Mutations in a nanobody modelled against a halobacterial UspA domain protein

The starting design was a 114-residue nanobody that lay across a helix and the neighbouring strands of its target, a UspA domain protein from Halobacteria. All structures and binding effects here were computed, and no binder was made or assayed.

Target sequence: MVIVAAISDSDQSREIAARADELARAFDDRLHLVHVTEETEYTRIVEKQSGTRETDTGSVEDNAAGRAAEGLDEVVSADYEVVGRVGNPGKKVVEYAAEVDARYIVIGGRSRSPVGKALFGSVTQSILLNADRPVVTLTTPE

Starting binder: QVQLVETGGGLVQPGGSLRLSCTASGFNLGYHSMTWYRQAPGKQRELVAVIRRNGSNTNYTDSVRGRFTISRDNTKNMVYLQMNSLKPEDTAVYYCNVRTGRSWGQGTQVTVSS

Predicted structure:
Amino acid sequence: MVIVAAISDSDQSREIAARADELARAFDDRLHLVHVTEETEYTRIVEKQSGTRETDTGSVEDNAAGRAAEGLDEVVSADYEVVGRVGNPGKKVVEYAAEVDARYIVIGGRSRSPVGKALFGSVTQSILLNADRPVVTLTTPE
Amino acid sequence: QVQLVETGGGLVQPGGSLRLSCTASGFNLGYHSMTWYRQAPGKQRELVAVIRRNGSNTNYTDSVRGRFTISRDNTKNMVYLQMNSLKPEDTAVYYCNVRTGRSWGQGTQVTVSS
């Protein structure tokens, strides 16, 4: 089966990937690291690439996912895929996990402030409300 | 611009060889498992070959196993498909893509005919 981990450009992605790697190795599962480019950011990038809307617009989210996965080879020993998607992060993570019939969805993040926790809580809350499979959430106090 | 471009197709006789190339601009292939697909006229696009990010693991559809070799050079940001012992049934447009990618380039035409 597959472990799906939601990653971003933050330092939290290393801890998420490391925990997802532990699960993947424990179950002899594959690991998919999913990055979701938000719709507004995707639209902004595509509009700036004038005249390319009909071609290869999928490469934008694939490039963003590759950048988010930068350096994760240092903390992941399982064989893994890097996956790029566009849309609402919570919805797209759940959607992808269903597509591959994932055993677990691994999410999380660190926040240094209540505002940061609120943003993290929003994505986490969306996944918990819409997931049809077990979710592993990594959080740190403070 | 971020894009993938396929080159190296052409007309070849049965038993011949071609080497396809996949190049990228504005996009680092080294973070991705890469695939070659092909689409013959009137058929659905089918998987041909897969190569993992570090090049250590490859897989092929049965009809090309032993004849085709996928490879990569991450320092040149390139992926290749060496096609040997070509058969008329290998005639198709060939595409490279990120393994989980959903958008496609123009591809490169391979035609095998006597």

Residues are numbered sequentially along each chain, not by an antibody scheme. The binder's CDR1 rested on the target's helical D62, N63 and G66 and reached E81 and V82. CDR2 met target D73, D79 and Y80, while CDR3 followed the strand from E81 to R85. Each candidate carried mutations in the binder and was compared with the reference, the best design up to that point.

The first candidate combined N28T and Y31L in CDR1. N28 had only grazed target N63, while Y31 lay against target G66 and E70. With these mutations, predicted affinity fell sharply, and no reliable pose emerged. Leucine may have covered the helix less well than a flat ring, although N28T could also have contributed.

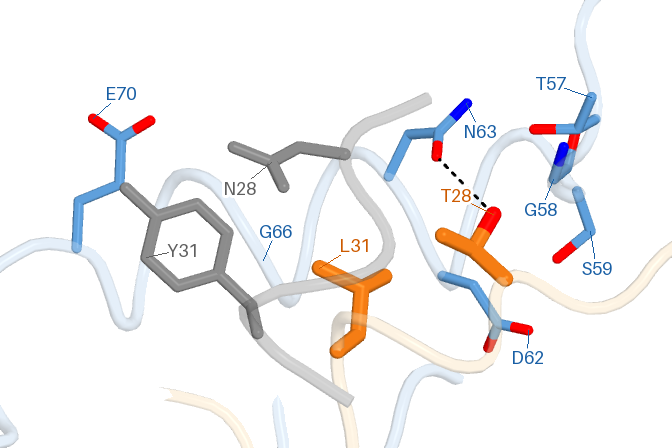
Y31L and N28T near target N63, G66 and E70, with old side chains in gray, new ones in orange and target residues in blue. In every panel, a dashed line is a polar contact in that particular model; the text counts only contacts that most of the models share.

Y31W was paired with H32F. Y31 sat on the helix as before, and binder H32 touched target D62 and V82, hydrogen bonding to the D62 backbone. Per the model, binding moved upward, and this candidate became the reference. W31 spread over target N63, G66 and R67, while F32 kept both neighbours without the hydrogen bond. Glycine leaves room for a broad ring and valine suits a nonpolar partner, so either mutation could have helped.

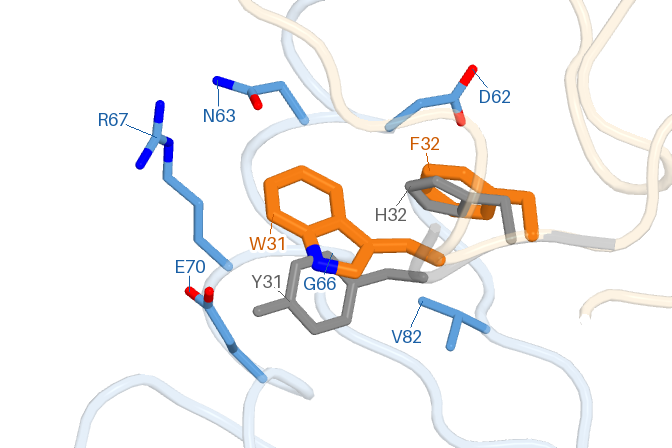
Y31W and H32F with target D62, N63, G66, R67 and V82.

The next candidate carried F32H and R99E. F32 rested on target D62 and V82, and R99 of CDR3 formed a salt bridge with target E81 near the like-charged R30. The pair was predicted to hurt binding severely, leaving no dependable pose. Histidine had been accommodated in the starting design, so repulsion between the new glutamate and target E81 was the likelier cause.

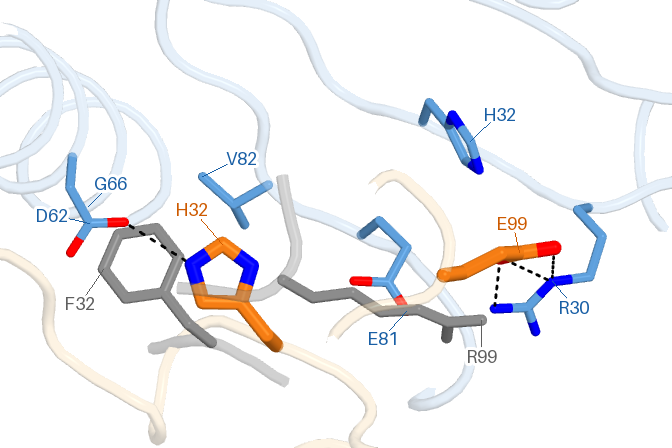
F32H and R99E with target R30, D62, E81 and V82.

V98L and R99K altered adjacent CDR3 residues, which had respectively touched target D62 and paired with target E81. Modelled affinity slipped. L98 and K99 kept those contacts, but binder T100 lost its backbone hydrogen bond to target R85, and binder R102 its salt bridge to target E99. Even these conservative changes apparently shifted the loop.

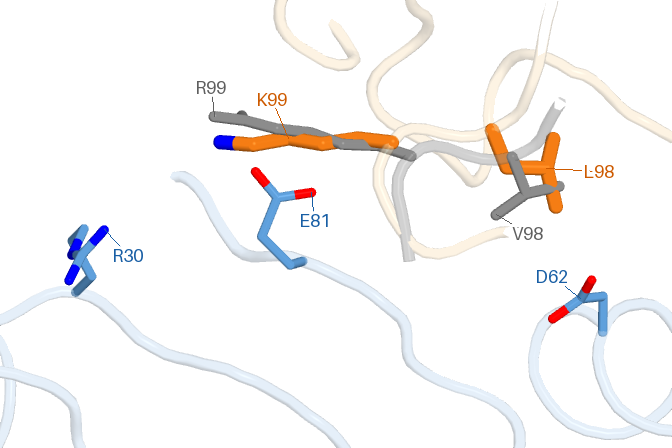
V98L and R99K with target R30, D62 and E81.

R52K replaced a CDR2 arginine that lay against target D79 in a salt bridge. Computed binding moved neither up nor down, and the reference was retained. K52 bridged to both D79 and E81 of the target, suggesting that extra charge pairing here offered little.

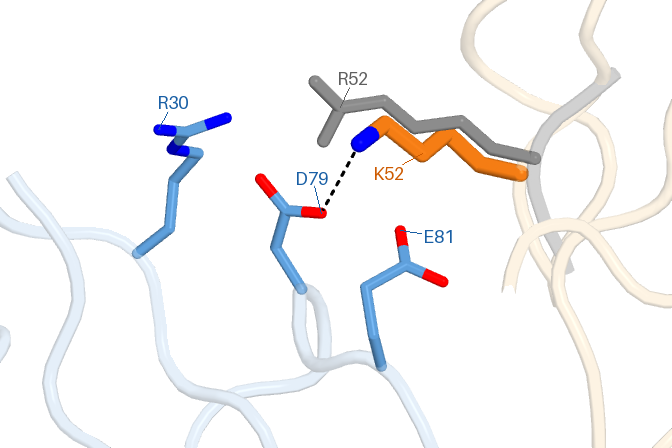
R52K with target R30, D79 and E81.

W31Y was combined with M34A. W31 covered target N63, G66 and R67, whereas M34 had no lasting target contact. The combination was predicted to weaken binding greatly, and the model could not place the binder with confidence. Tyrosine had been accommodated in the starting design, so removing M34, which usually points into the nanobody core, may have unsettled CDR1.

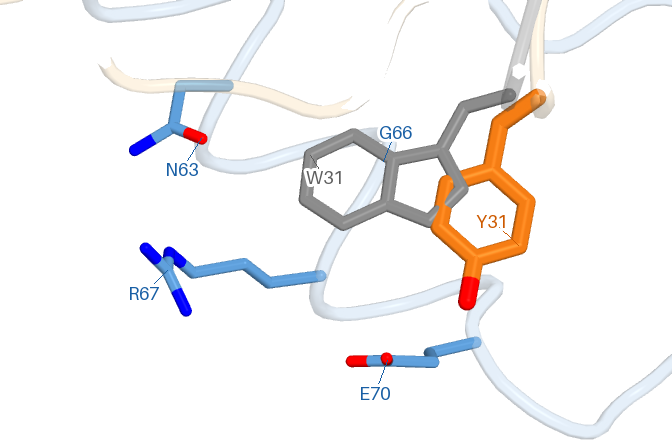
W31Y, laid onto the earlier design's pose, with target N63, G66, R67 and E70.

Another candidate joined R53N with T100E. R53 formed a salt bridge with target D73 and both touched and hydrogen bonded to target Y80. T100 lay on target V83, hydrogen bonding to the target's V82 backbone and, through its own backbone, to R85. Expected affinity dropped steeply, with no trustworthy pose. Asparagine probably could not reach D73, and glutamate added negative charge near target E81; either might have sufficed.

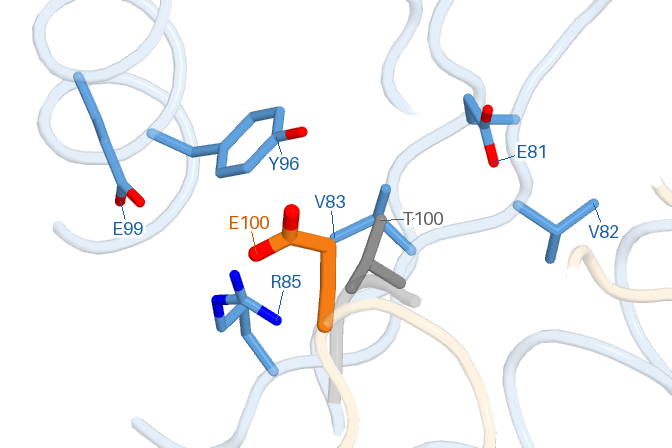
T100E with target E81, V82, V83 and R85.

R52N was made alone, again replacing the arginine paired with target D79. Modelled binding rose, making this the new reference. N52 hydrogen bonded to D79, and binder W31 gained contact with target E70. Given the unchanged result with lysine, a short neutral side chain seemed to fit better than a long cation, perhaps because target R30 was nearby.

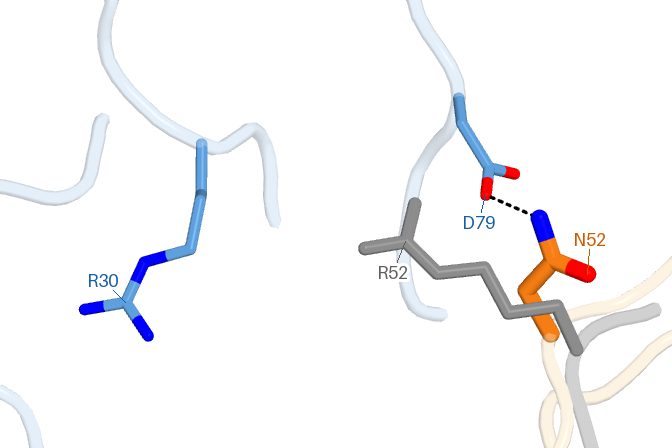
R52N with target R30 and D79.

F27Y and F32Y each added a hydroxyl to a CDR1 ring. F27 had touched target D62 and N63, and F32 target D62 and V82. Together they were predicted to harm binding badly. Y27 kept only N63, while Y32 retained its neighbours and hydrogen bonded to the target backbone at D62 and G66. Binder W31 lost target E70, and binder V98 lost target D62. Making room for the hydroxyls may have cost more packing than the new bonds repaid.

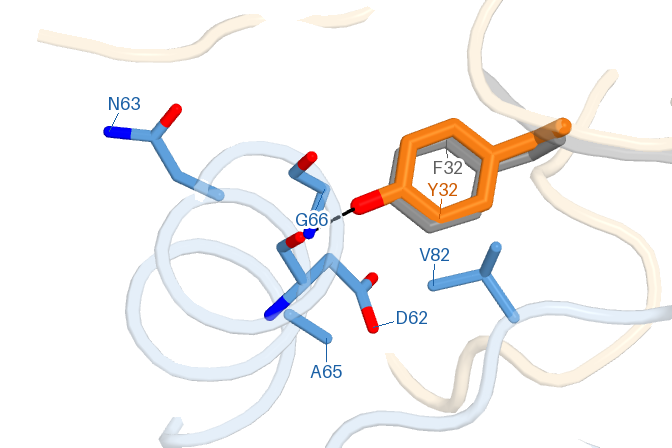
F32Y with target D62, N63, G66 and V82.

F32V alone replaced the ring lying between target D62 and V82. Predicted affinity plunged, and no convincing pose was found. Valine was presumably too small to fill the space between helix and strand, indicating that nonpolar character alone was insufficient.

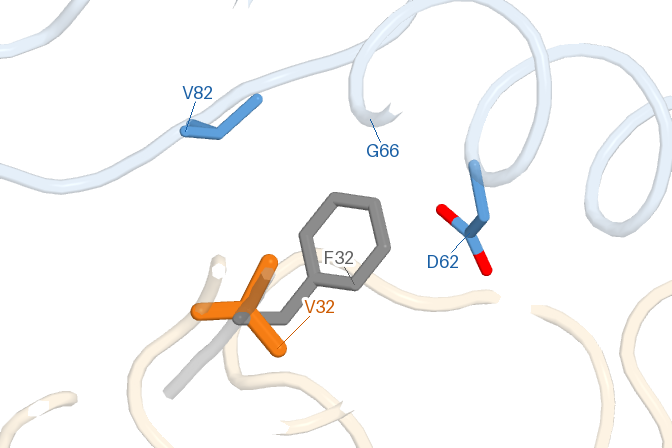
F32V with target D62, G66 and V82.

T100Y and R102Q were introduced together in CDR3. T100 ran along target V82, V83 and R85, while R102 paired with target E99 but pressed against the like-charged target R85. Per the model, binding increased, and this candidate became the reference. Y100 lay against target H32, E81 and V83 and kept the backbone bond to R85, which Q102 still touched. Binder S103 gained a hydrogen bond to target E61, and binder F27 moved from target D62 to S59. Wider coverage of the strands and relief of repulsion were both plausible reasons.

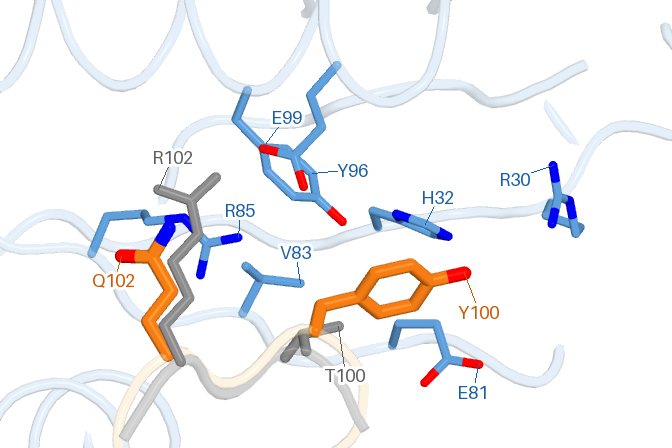
T100Y and R102Q with target H32, E81, V83, R85 and E99.

S33R was paired with S103A. S33 hydrogen bonded to target E81, while S103 touched target G58 and hydrogen bonded to target E61 and the S59 backbone. The pair was computed to impair binding heavily. R33 formed salt bridges with target D79 and E81, but binder R53 lost its own bridge to D79, and binder V98 and F27 lost target D62 and S59, respectively. A103 and Q102 instead made backbone bonds to target D62. Crowding by arginine or loss of the hydroxyl at 103 may have displaced CDR3.

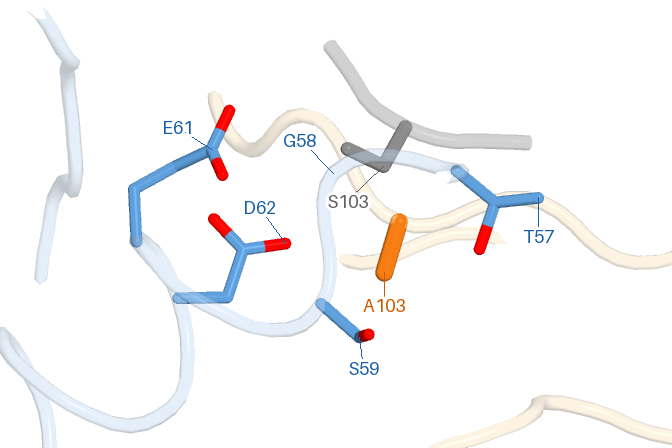
S103A with target G58, S59, E61 and D62.

S33R was next combined with Q102N, replacing the serine bonded to target E81 and the glutamine resting on target R85. Modelled affinity fell markedly. R33 bridged to target D79 and E81, and N102 left R85 to hydrogen bond with target E61 and D62. Binder R53 again lost its bridge to D79, and binder V98 its contact with D62. The recurring pattern implicated R33, although it was never examined alone.

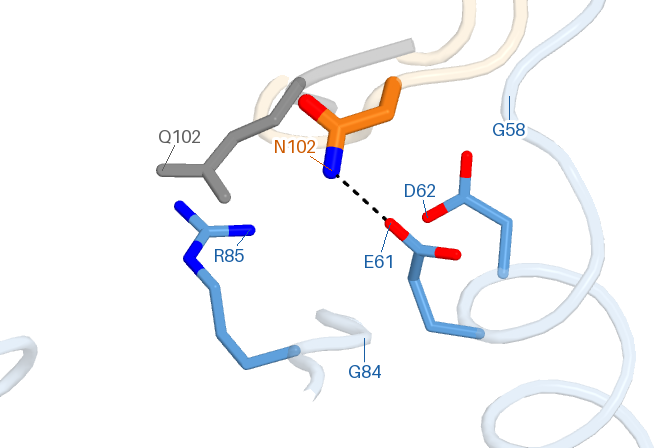
Q102N with target G58, E61, D62 and R85.

N52D and Y100P replaced the asparagine bonded to target D79 and the tyrosine covering target H32, E81 and V83. Computed binding moved far downward, and the pose was unresolved. Aspartate would face the like charge of D79, while proline lacks both the aromatic ring and a backbone NH for pairing with the strand. Either could explain the loss.

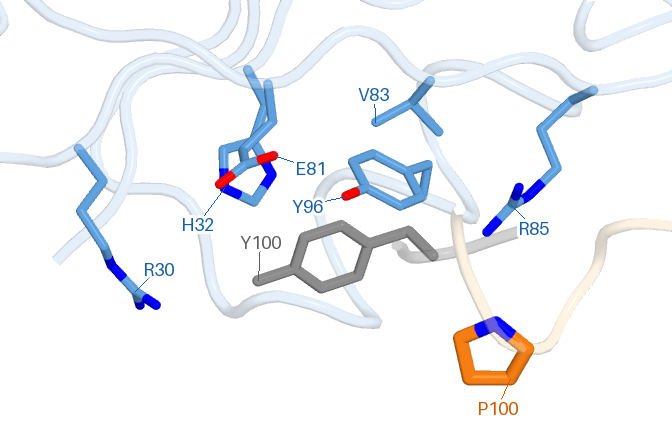
Y100P, laid onto the earlier design's pose, with target H32, E81, V83 and R85.

F27Y was then made alone, at a ring touching target S59 and N63. Predicted binding was essentially unaffected, and the reference stood. Y27 touched target G58 and N63, while binder S103 lost its bond to the target's S59 backbone. This tolerance pointed to F32Y as the main cause of the earlier paired loss, though the background had since changed.

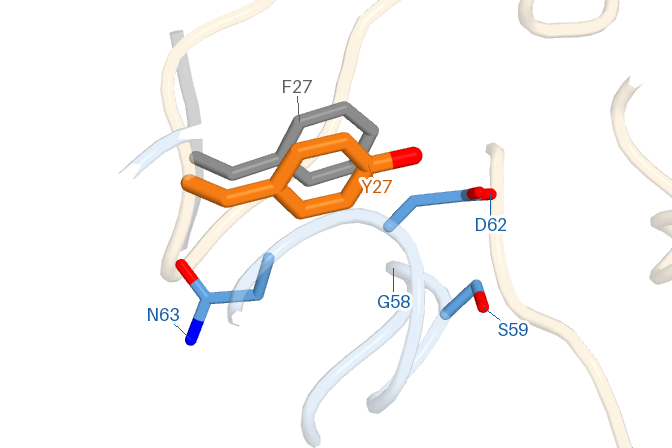
F27Y with target G58, S59, D62 and N63.

The best design carried Y31W, H32F, R52N, T100Y and R102Q. It had a confidently modelled interface and was predicted to bind far better than the starting design.

Final binder: QVQLVETGGGLVQPGGSLRLSCTASGFNLGWFSMTWYRQAPGKQRELVAVINRNGSNTNYTDSVRGRFTISRDNTKNMVYLQMNSLKPEDTAVYYCNVRYGQSWGQGTQVTVSS

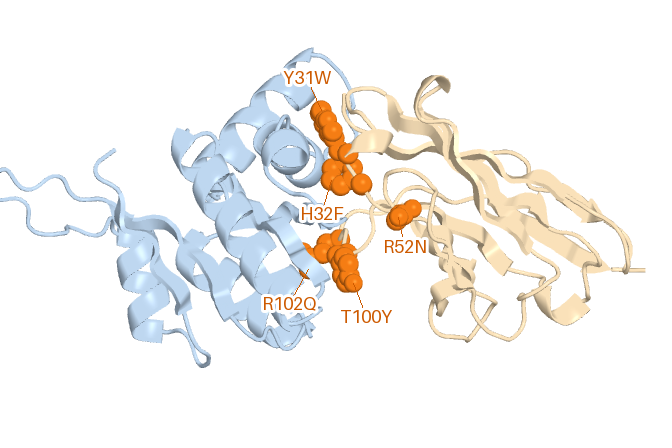
The final complex, with the target in pale blue, the binder in pale orange and side chains that differ from the start as orange spheres.

Overall, the predictions favored aromatic side chains at binder positions 31, 32 and 100: tryptophan over the target helix at G66, phenylalanine between target D62 and V82, and tyrosine beside target V83, with its backbone free to bond to R85. Position 27 accepted phenylalanine or tyrosine. The favored design met the target's acidic patch with arginines at 53 and 99, a small serine at 33 and a neutral asparagine at 52, and placed glutamine at 102 against target R85 and serine at 103 beside target E61.

The predictions argued against valine at binder position 32 and, less directly because the mutations came in pairs, against tyrosine there, leucine at 31, arginine at 33, alanine at 34, acidic residues at 52, 99 or 100, and proline at 100. Added salt bridges and hydrogen bonds did not reliably improve modelled binding, particularly when existing packing was lost.